The starting design is an 80-residue helical minibinder that lies with its second and third helices against a nitrogen fixation protein from Pseudomonadota.

Target sequence: MTSDNPVLCPSAQPEWEGAQVIGVMTGTADKPEMAYLNAPQPVTEQLLELAGPVSPAEVFRFSAPCACTGCGHYAEAESKCRLAEKVVRFTPTVTEQLPVCAIRADCRWWLQEGRSACFRCPQVVTNNLKPTEDMRRAADYGVL

Starting binder sequence: GFDFDRLLREMAREQERIFERFPGDFDARIAAIVRMLRRNYRRVMREAGPTEANARSFMRIYRLIVLRLLRREQARLAAQ

A model of the two together, with the target as the first chain:
Amino acid sequence: MTSDNPVLCPSAQPEWEGAQVIGVMTGTADKPEMAYLNAPQPVTEQLLELAGPVSPAEVFRFSAPCACTGCGHYAEAESKCRLAEKVVRFTPTVTEQLPVCAIRADCRWWLQEGRSACFRCPQVVTNNLKPTEDMRRAADYGVL
Amino acid sequence: GFDFDRLLREMAREQERIFERFPGDFDARIAAIVRMLRRNYRRVMREAGPTEANARSFMRIYRLIVLRLLRREQARLAAQ
Repeated sequence: MTSDNPVLCPSAQPEWEGAQVIGVMTGTADKPEMAYLNAPQPVTEQLLELAGPVSPAEVFRFSAPCACTGCGHYAEAESKCRLAEKVVRFTPTVTEQLPVCAIRADCRWWLQEGRSACFRCPQVVTNNLKPTEDMRRAADYGVL
Repeated sequence: GFDFDRLLREMAREQERIFERFPGDFDARIAAIVRMLRRNYRRVMREAGPTEANARSFMRIYRLIVLRLLRREQARLAAQ
């Protein structure tokens, strides 16, 4: 599908401008999985109450326009997401089939790395905290 | 031990009743589902015990209930 939409991050935080839910986290910390929605679901404070005792990123998977220079993972000189590169280079696949993803056509990770990123995507969460302090958390996502 | 499969079936039935009670009101459905999830979390912690393993088992049900809510809403909007 052709689109004028901004390039999207598939691992955003709920407070990012334009954030939408694209999936529900499933599986375990050792075998992370995601159930993909047919279309993005707008984020509201009431929807986020569904997260219960855990942070919203542990229940939902969010997309939002790439924050570009507002994100510590963005390499401005190359117009690339370094997290996507690291995910492909350093993490194992967690799925064997290309999922049906509502944002694929506009997804930074798809456009940059193709299906290799999609096979790994469920295991990774982008933090909205400052990158130096949150690299530990960004490489780790918790499942209750 | 505690029967999480039975709990899932009970919660799914309650969720369906919530959908029927609020047939065009996503926010009301969310509020009712949140109350159901909190009540059943407390039930699990009380009846199965307040262990990390039991919390993880409940959170798998929790996520299925949330997923069903979101997919039901998308189906409702698509039918408009």

Binder helix 2 rests on the target helix carrying Q46, L47 and L50. Helix 3 covers target V24, A35, L37, V59 and F60, and hydrogen-bonds to the surrounding backbone. All structures and binding effects here, however plausible, are computed rather than measured. Each candidate is made from the reference, the best design so far, and compared with it.

The first candidate is V34A+R63Y. Binder V34 lies against target E49 and L50, while R63 hydrogen-bonds to the backbone of target E58. In this variant, predicted recognition of the target is far poorer. A34 only grazes target L50, and Y63 rests on target T26 and V59 without the backbone bond. Either loss could be responsible.

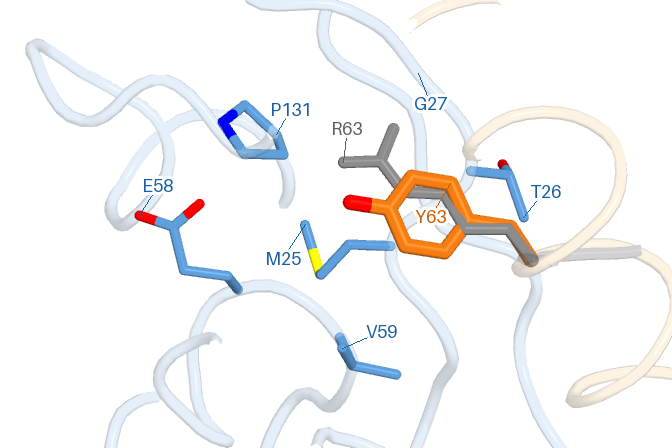
R63Y near target T26, E58 and V59, with the old side chain gray, the new one orange and target residues blue. Only one of the repeated predictions is pictured each time, with dashes for its possible hydrogen bonds; the description keeps to bonds found in a majority of the models.

I30F+I33L alters neighbors on helix 2: I30 touches target Q46, L47 and L50, and I33 also meets that L50. Computed binding strength seems far lower than for the reference. The variant cannot be placed reliably on the target, so crowding by the phenyl ring is only a conjecture.

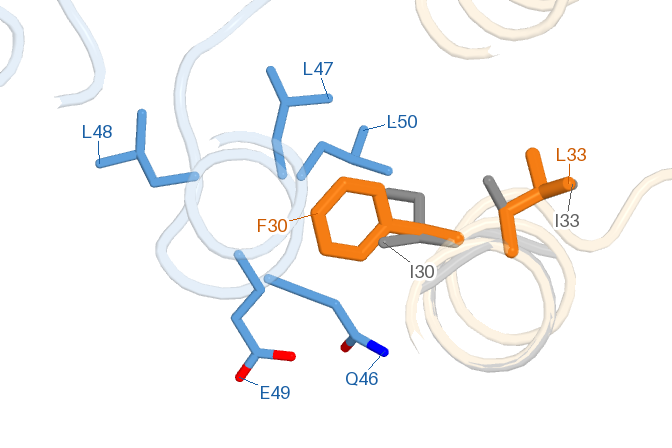
I30F+I33L laid onto the reference pose beside target Q46, L47 and L50.

D27N+L70K replaces D27, which touches target Q46, and L70, which sits on target L37 and F60. With these substitutions, the complex is expected to form far less readily. No dependable binding geometry emerges. Burying a lysine on a nonpolar patch is a plausible cost, although D27N may contribute.

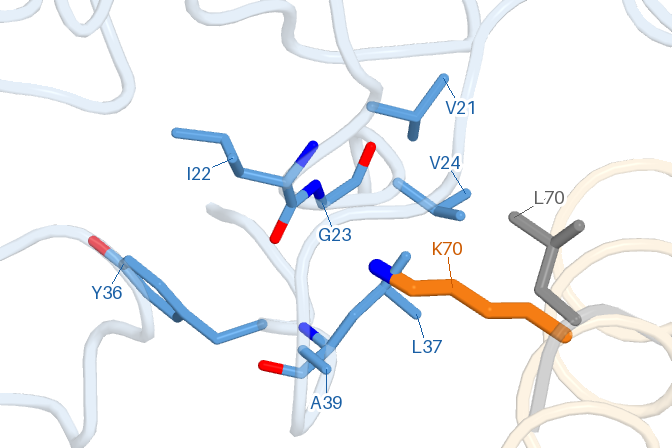
L70K laid onto the reference pose near target V21, V24 and L37.

Q74M changes a glutamine that touches target A39 and hydrogen-bonds to the target backbone at N38 and A39. In the model, it seems strongly unfavorable to binding. M74 leans on target L37 and Q41 but cannot donate a hydrogen bond, which suggests that this loop needs a polar partner.

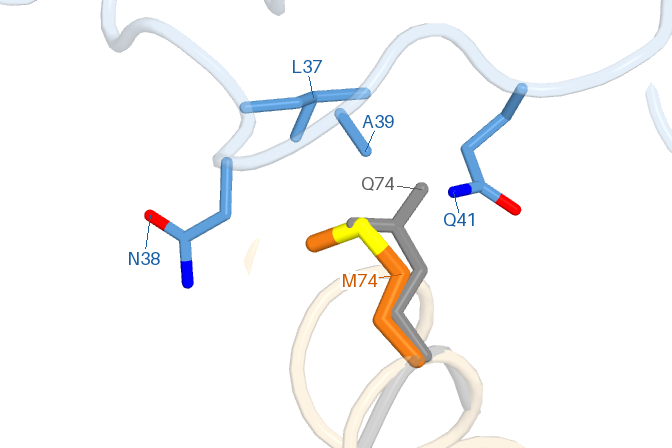
Q74M beside target L37, N38, A39 and Q41.

A31T+R63V pairs A31, which has no lasting target contact, with R63, the partner of the target E58 backbone. The predicted consequence for binding is negligible, and the reference stays. T31 hydrogen-bonds to target Q46, while V63 only brushes target V24, M25, T26 and V59. The new bond may offset the lost one, or both may matter little.

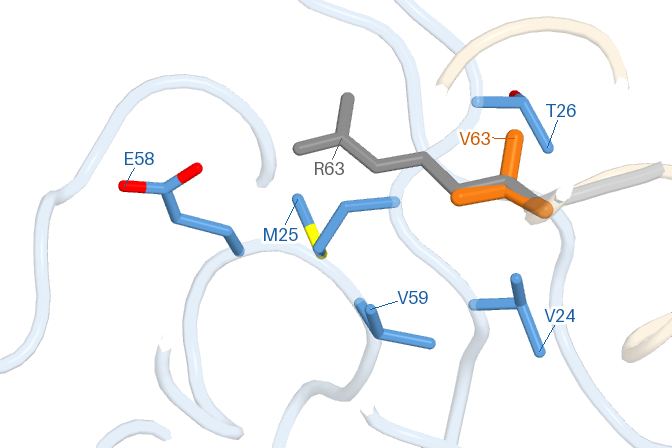
R63V among target M25, T26, E58 and V59.

Q74N shortens the amide that bonds to the backbone of target N38 and A39. Modelled recognition of the target is intact but no better, so Q74 stays. N74 hydrogen-bonds to target N38, Q41 and the A39 backbone, while binder F26 leaves target Q41. Set beside methionine, this suggests that the amide matters more than side-chain length.

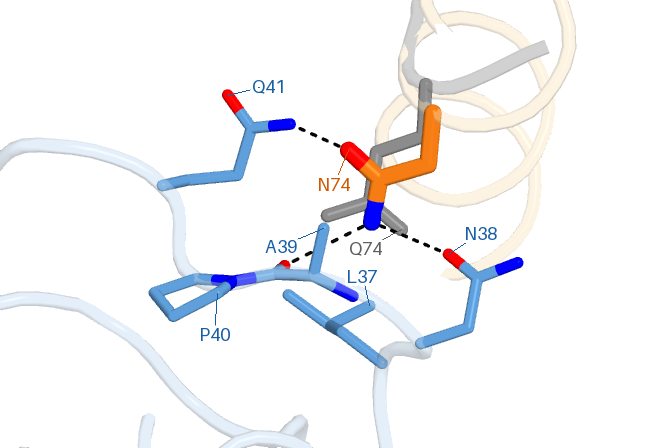
Q74N beside target N38, A39 and Q41.

In Y62F+E73L, the original tyrosine rests on target L50 and A51 and bonds to the target backbone at L50 and G52, while E73 skims target Q41. Predicted binding strength falls far below that of the reference. F62 touches target L50, A51 and V59, and L73 meets target Q41 as binder F26 loses that contact. The missing hydroxyl is a likely cause, but E73L cannot be excluded.

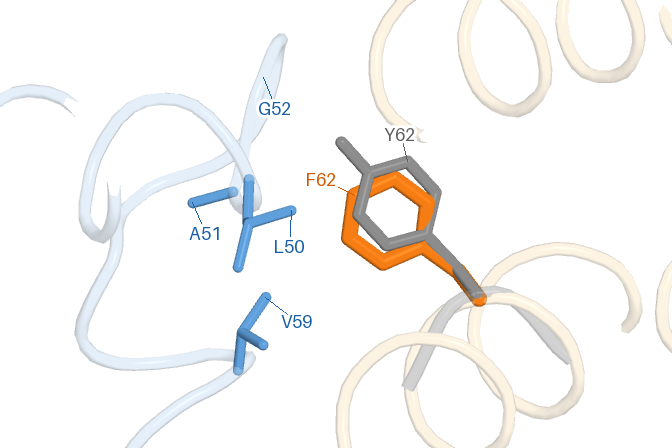
Y62F against target L50, A51, G52 and V59.

F26M replaces the ring that lies against target Q41. If the binder takes this substitution, its complex is predicted to form less readily. M26 finds no stable partner and binder I30 loses target L47, although R63 gains a bond to the target G27 backbone. A rigid ring may support this edge of the interface better than a flexible chain.

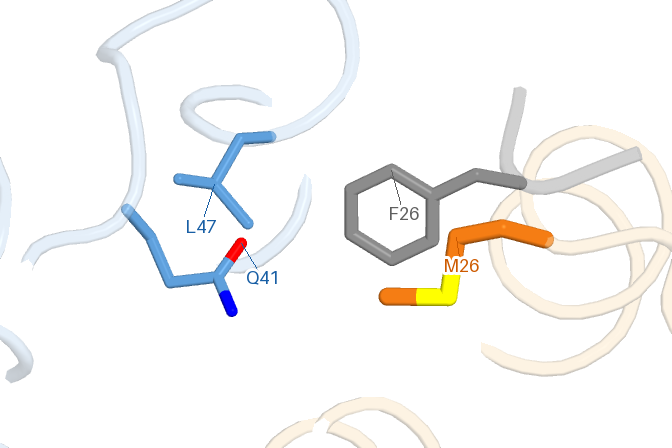
F26M near target Q41 and L47.

I30E+R56K changes I30, seated on target Q46, L47 and L50, and R56, which makes no consistent contact. The pair comes with a large computed loss in complex formation. E30 still touches target Q46 and L50 and bonds to the target L47 backbone, while K56 stays free. A carboxylate beside leucines probably costs more than is recovered by a new salt bridge between binder E52 and target K130, though I30E is not tested alone.

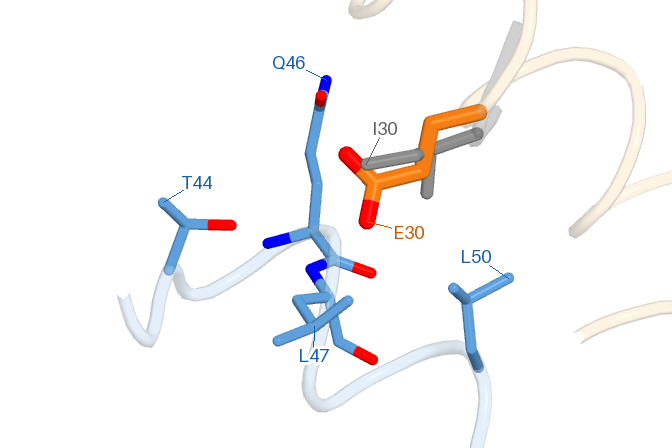
I30E beside target Q46, L47 and L50.

I33L, by itself, reshapes a side chain that touches target L50. It seems favorable to predicted binding, and the candidate becomes the reference. L33 meets the same target leucine, and binder R63 gains a bond to the target G27 backbone. The contacts explain little, though leucine's greater helix propensity may help. The earlier I30F+I33L loss now points to phenylalanine, alone or in combination.

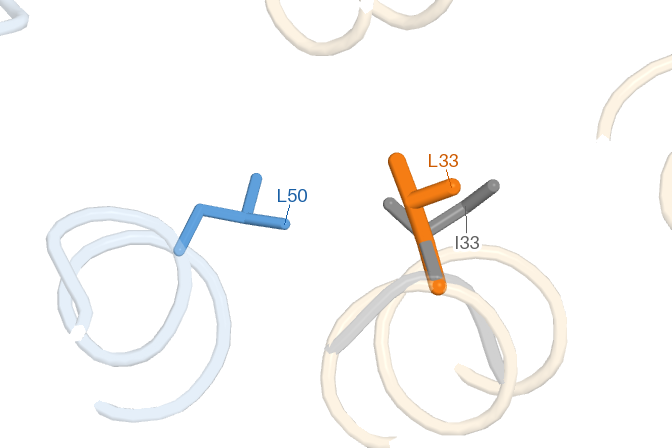
I33L next to target L50.

Y41M replaces a tyrosine that, in the new reference, rests on target P53. Predicted recognition is essentially unchanged, and Y41 is kept. M41 touches target P53 and M135, binder M45 reaches target M135 and A139, and binder A55 meets target T132. This wider footprint apparently adds little.

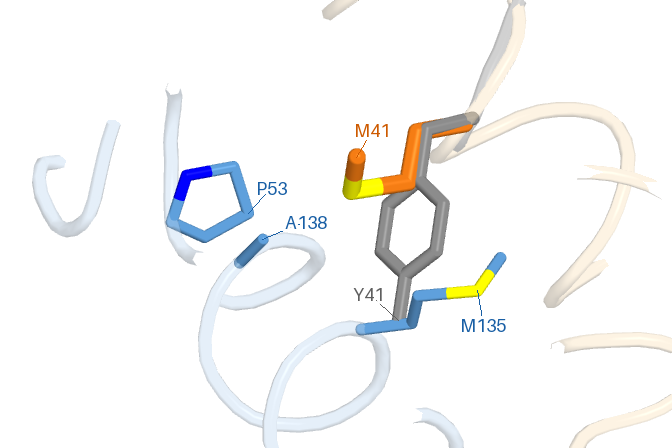
Y41M near target P53, M135 and A138.

M59L changes a helix 3 methionine lying against target V54. Modelled binding strength is higher than for the reference, so M59L joins I33L. L59 only lightly touches target V54, E58 and V59. Binder Y62 gains target P53, while L33 loses target L50 and R63 its bond to target G27. The contacts give no clear explanation; perhaps the shorter side chain lets its neighbors settle.

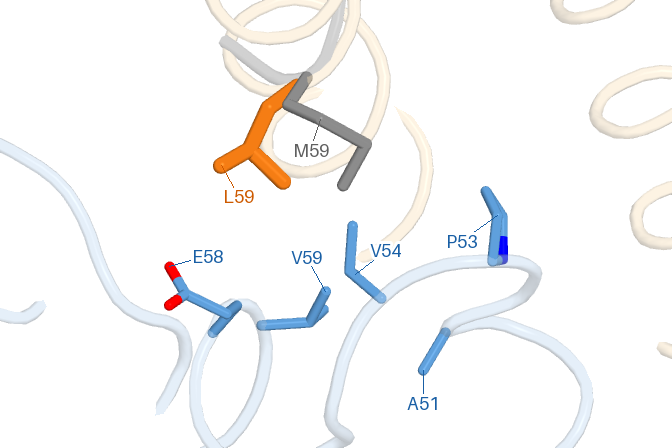
M59L near target P53, V54, E58 and V59.

R63Q replaces an arginine that now touches target M25 and holds target E58 by both a backbone hydrogen bond and a salt bridge. With glutamine, the complex is expected to form less readily. Q63 bonds to the backbone of target M25 and E58 but carries no charge. The lost salt bridge is the likely cost, which would fit the tolerance of A31T+R63V in a reference that lacked that bridge.

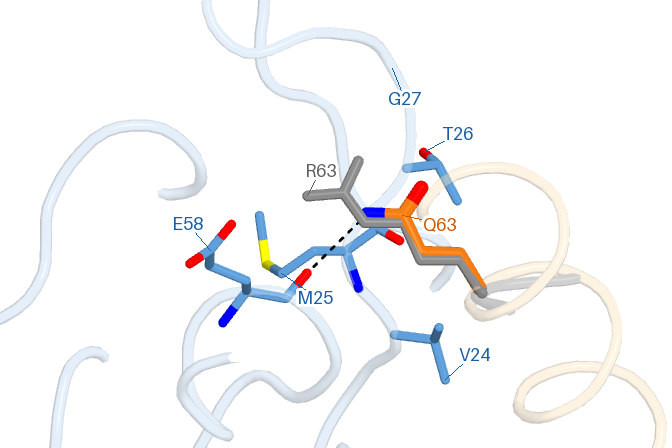
R63Q beside target M25, T26 and E58.

F26S+L59A shrinks F26, which touches target Q41, and L59, at the fringe of target V54, E58 and V59. The predicted consequence is a large loss in complex formation. S26 has no lasting contact, and A59 scarcely reaches target V54. Nearby contacts rearrange, with binder Y62 losing its bond to target L50 and V66 leaving target V59. Reduced bulk at either site could be to blame.

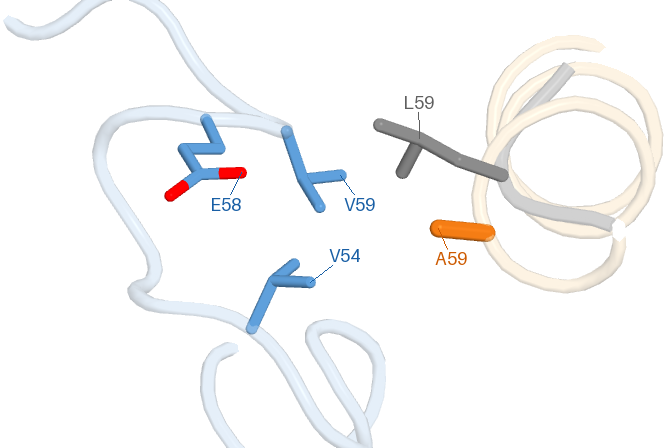
L59A near target V54, E58 and V59.

Q74W puts an indole in place of the amide bonded to the backbone of target N38 and A39. It appears strongly unfavorable to computed binding. The model yields no trustworthy arrangement of the complex, so the new contacts are unknown. The bulky ring probably cannot reproduce an amide's fit against this loop.

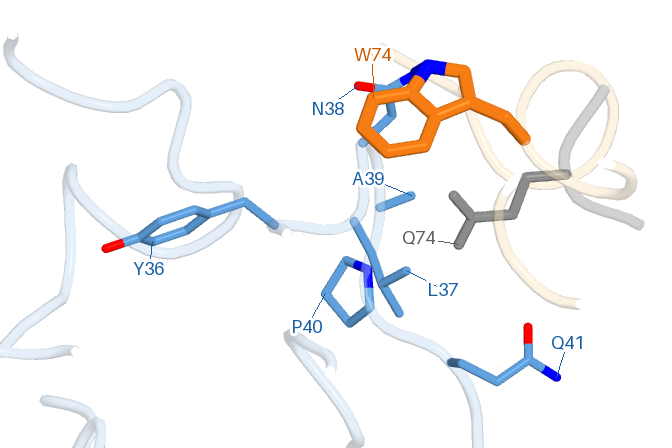
Q74W beside target L37, N38, A39 and Q41.

L67W enlarges a leucine that covers target V24 and A35. In this variant, predicted recognition holds steady, and the reference is retained. W67 keeps those partners and adds target Y36 and L37, but binder R71 loses its bond to the target Y36 backbone. The extra packing and the lost bond may cancel.

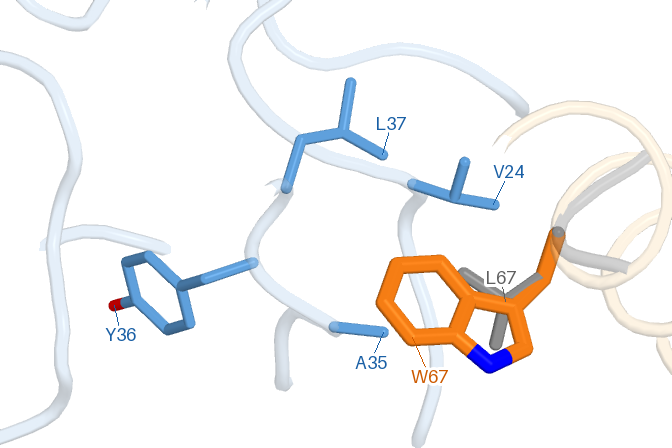
L67W over target V24, A35, Y36 and L37.

F26Y+L59Y places tyrosines where F26 touches target Q41 and L59 grazes target V54, E58 and V59. Computed binding strength seems level with the reference, which stays. Y26 hydrogen-bonds to target Q41, and Y59 bonds to the target A51 backbone while resting on target V54 and V59. Binder Y62 gives up contacts along target A51, G52 and P53, so Y59 and Y62 may compete for that stretch.

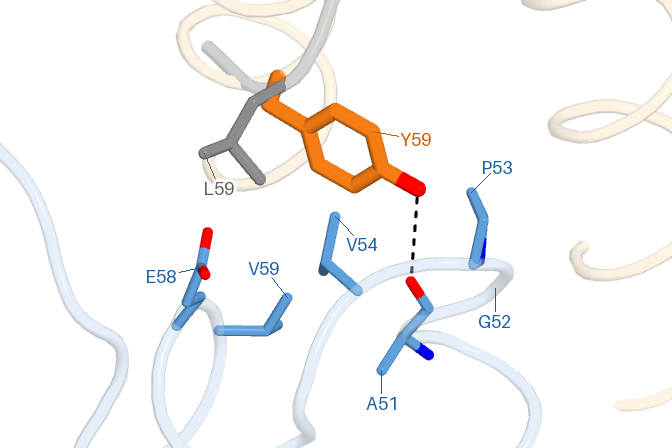
L59Y near target A51, G52, P53, V54 and V59.

F26I+R56L replaces the ring on target Q41 and an arginine that just reaches target A29. The resulting complex is predicted to form less readily. Neither new side chain keeps a target contact. The result agrees with F26M in suggesting a preference for an aromatic ring, though R56L may share the cost.

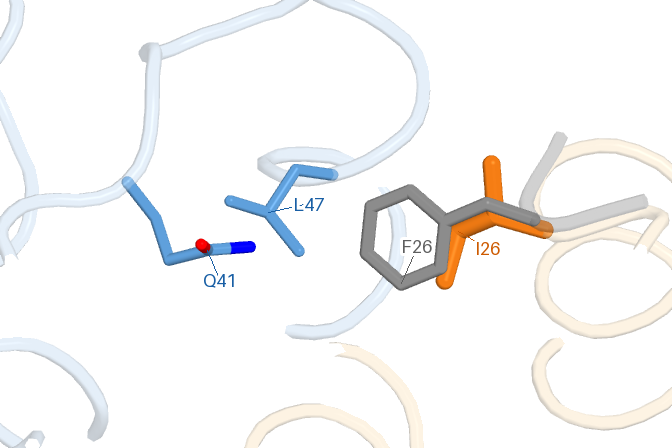
F26I near target Q41 and L47.

I30A+Y62R changes I30, on target Q46, L47 and L50, and Y62, which bonds to the target backbone from L50 to G52 and touches target L50, A51 and P53. The pair brings a predicted gain in complex formation and is carried forward. A30 touches only target Q46, while R62 bonds to the backbone of target L50 and A51 and lies against target A51 and V59. Binder F26 shifts from target Q41 to L47, and binder L69 leaves target L50. Arginine may suit the carbonyls at the end of this target helix, and alanine may make room for F26, but neither substitution can be credited alone.

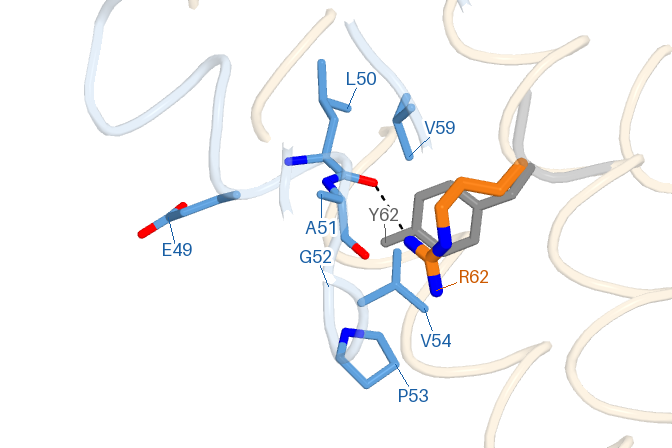
Y62R beside target L50, A51, G52 and V59.

The best design overall is I30A+I33L+M59L+Y62R. Its predicted binding is far better than that of the start, and its interface is modelled with confidence.

Final binder sequence: GFDFDRLLREMAREQERIFERFPGDFDARAAALVRMLRRNYRRVMREAGPTEANARSFLRIRRLIVLRLLRREQARLAAQ

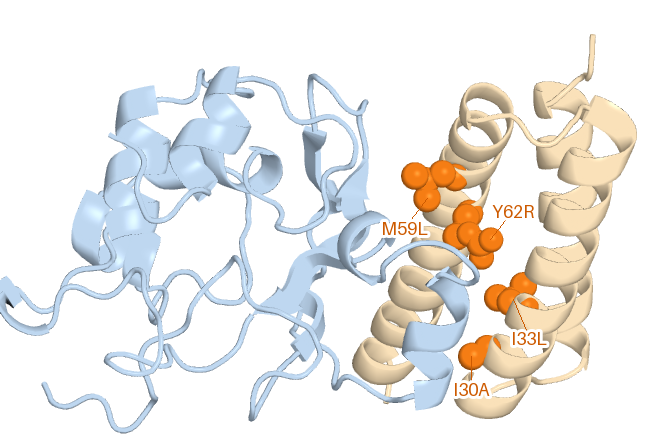
The whole final complex, with the target pale blue, the binder pale orange and the side chains of I30A+I33L+M59L+Y62R as orange spheres.

The predictions favor a nonpolar center bordered by side chains that hydrogen-bond to the target's backbone. Binder V66, L67 and L70 form that center over target V24, A35, L37, L50, V59 and F60, with binder V34 also covering target L50. Around it, they favor a donor at binder position 62 for the target L50 and A51 backbone, arginine at 63 for target E58, and glutamine or asparagine at 74 for target N38 and A39. Binder R71 adds a bond to the target Y36 backbone.

Elsewhere on the binder, the preferences are leucine at 33 and 59, an aromatic ring at 26, and a modest nonpolar residue at 30, where alanine is tested only alongside R62. Methionine at 41 and tryptophan at 67 are tolerated, but their added contacts bring no predicted gain.

The clearest things to avoid are methionine or tryptophan at 74, methionine at 26 and glutamine at 63. With less certainty, because the evidence comes from paired substitutions, the predictions also disfavor charge at 30 or 70, a large ring at 30, tyrosine at 63, loss of the donor at 62, and trimming 34 or 59 to alanine.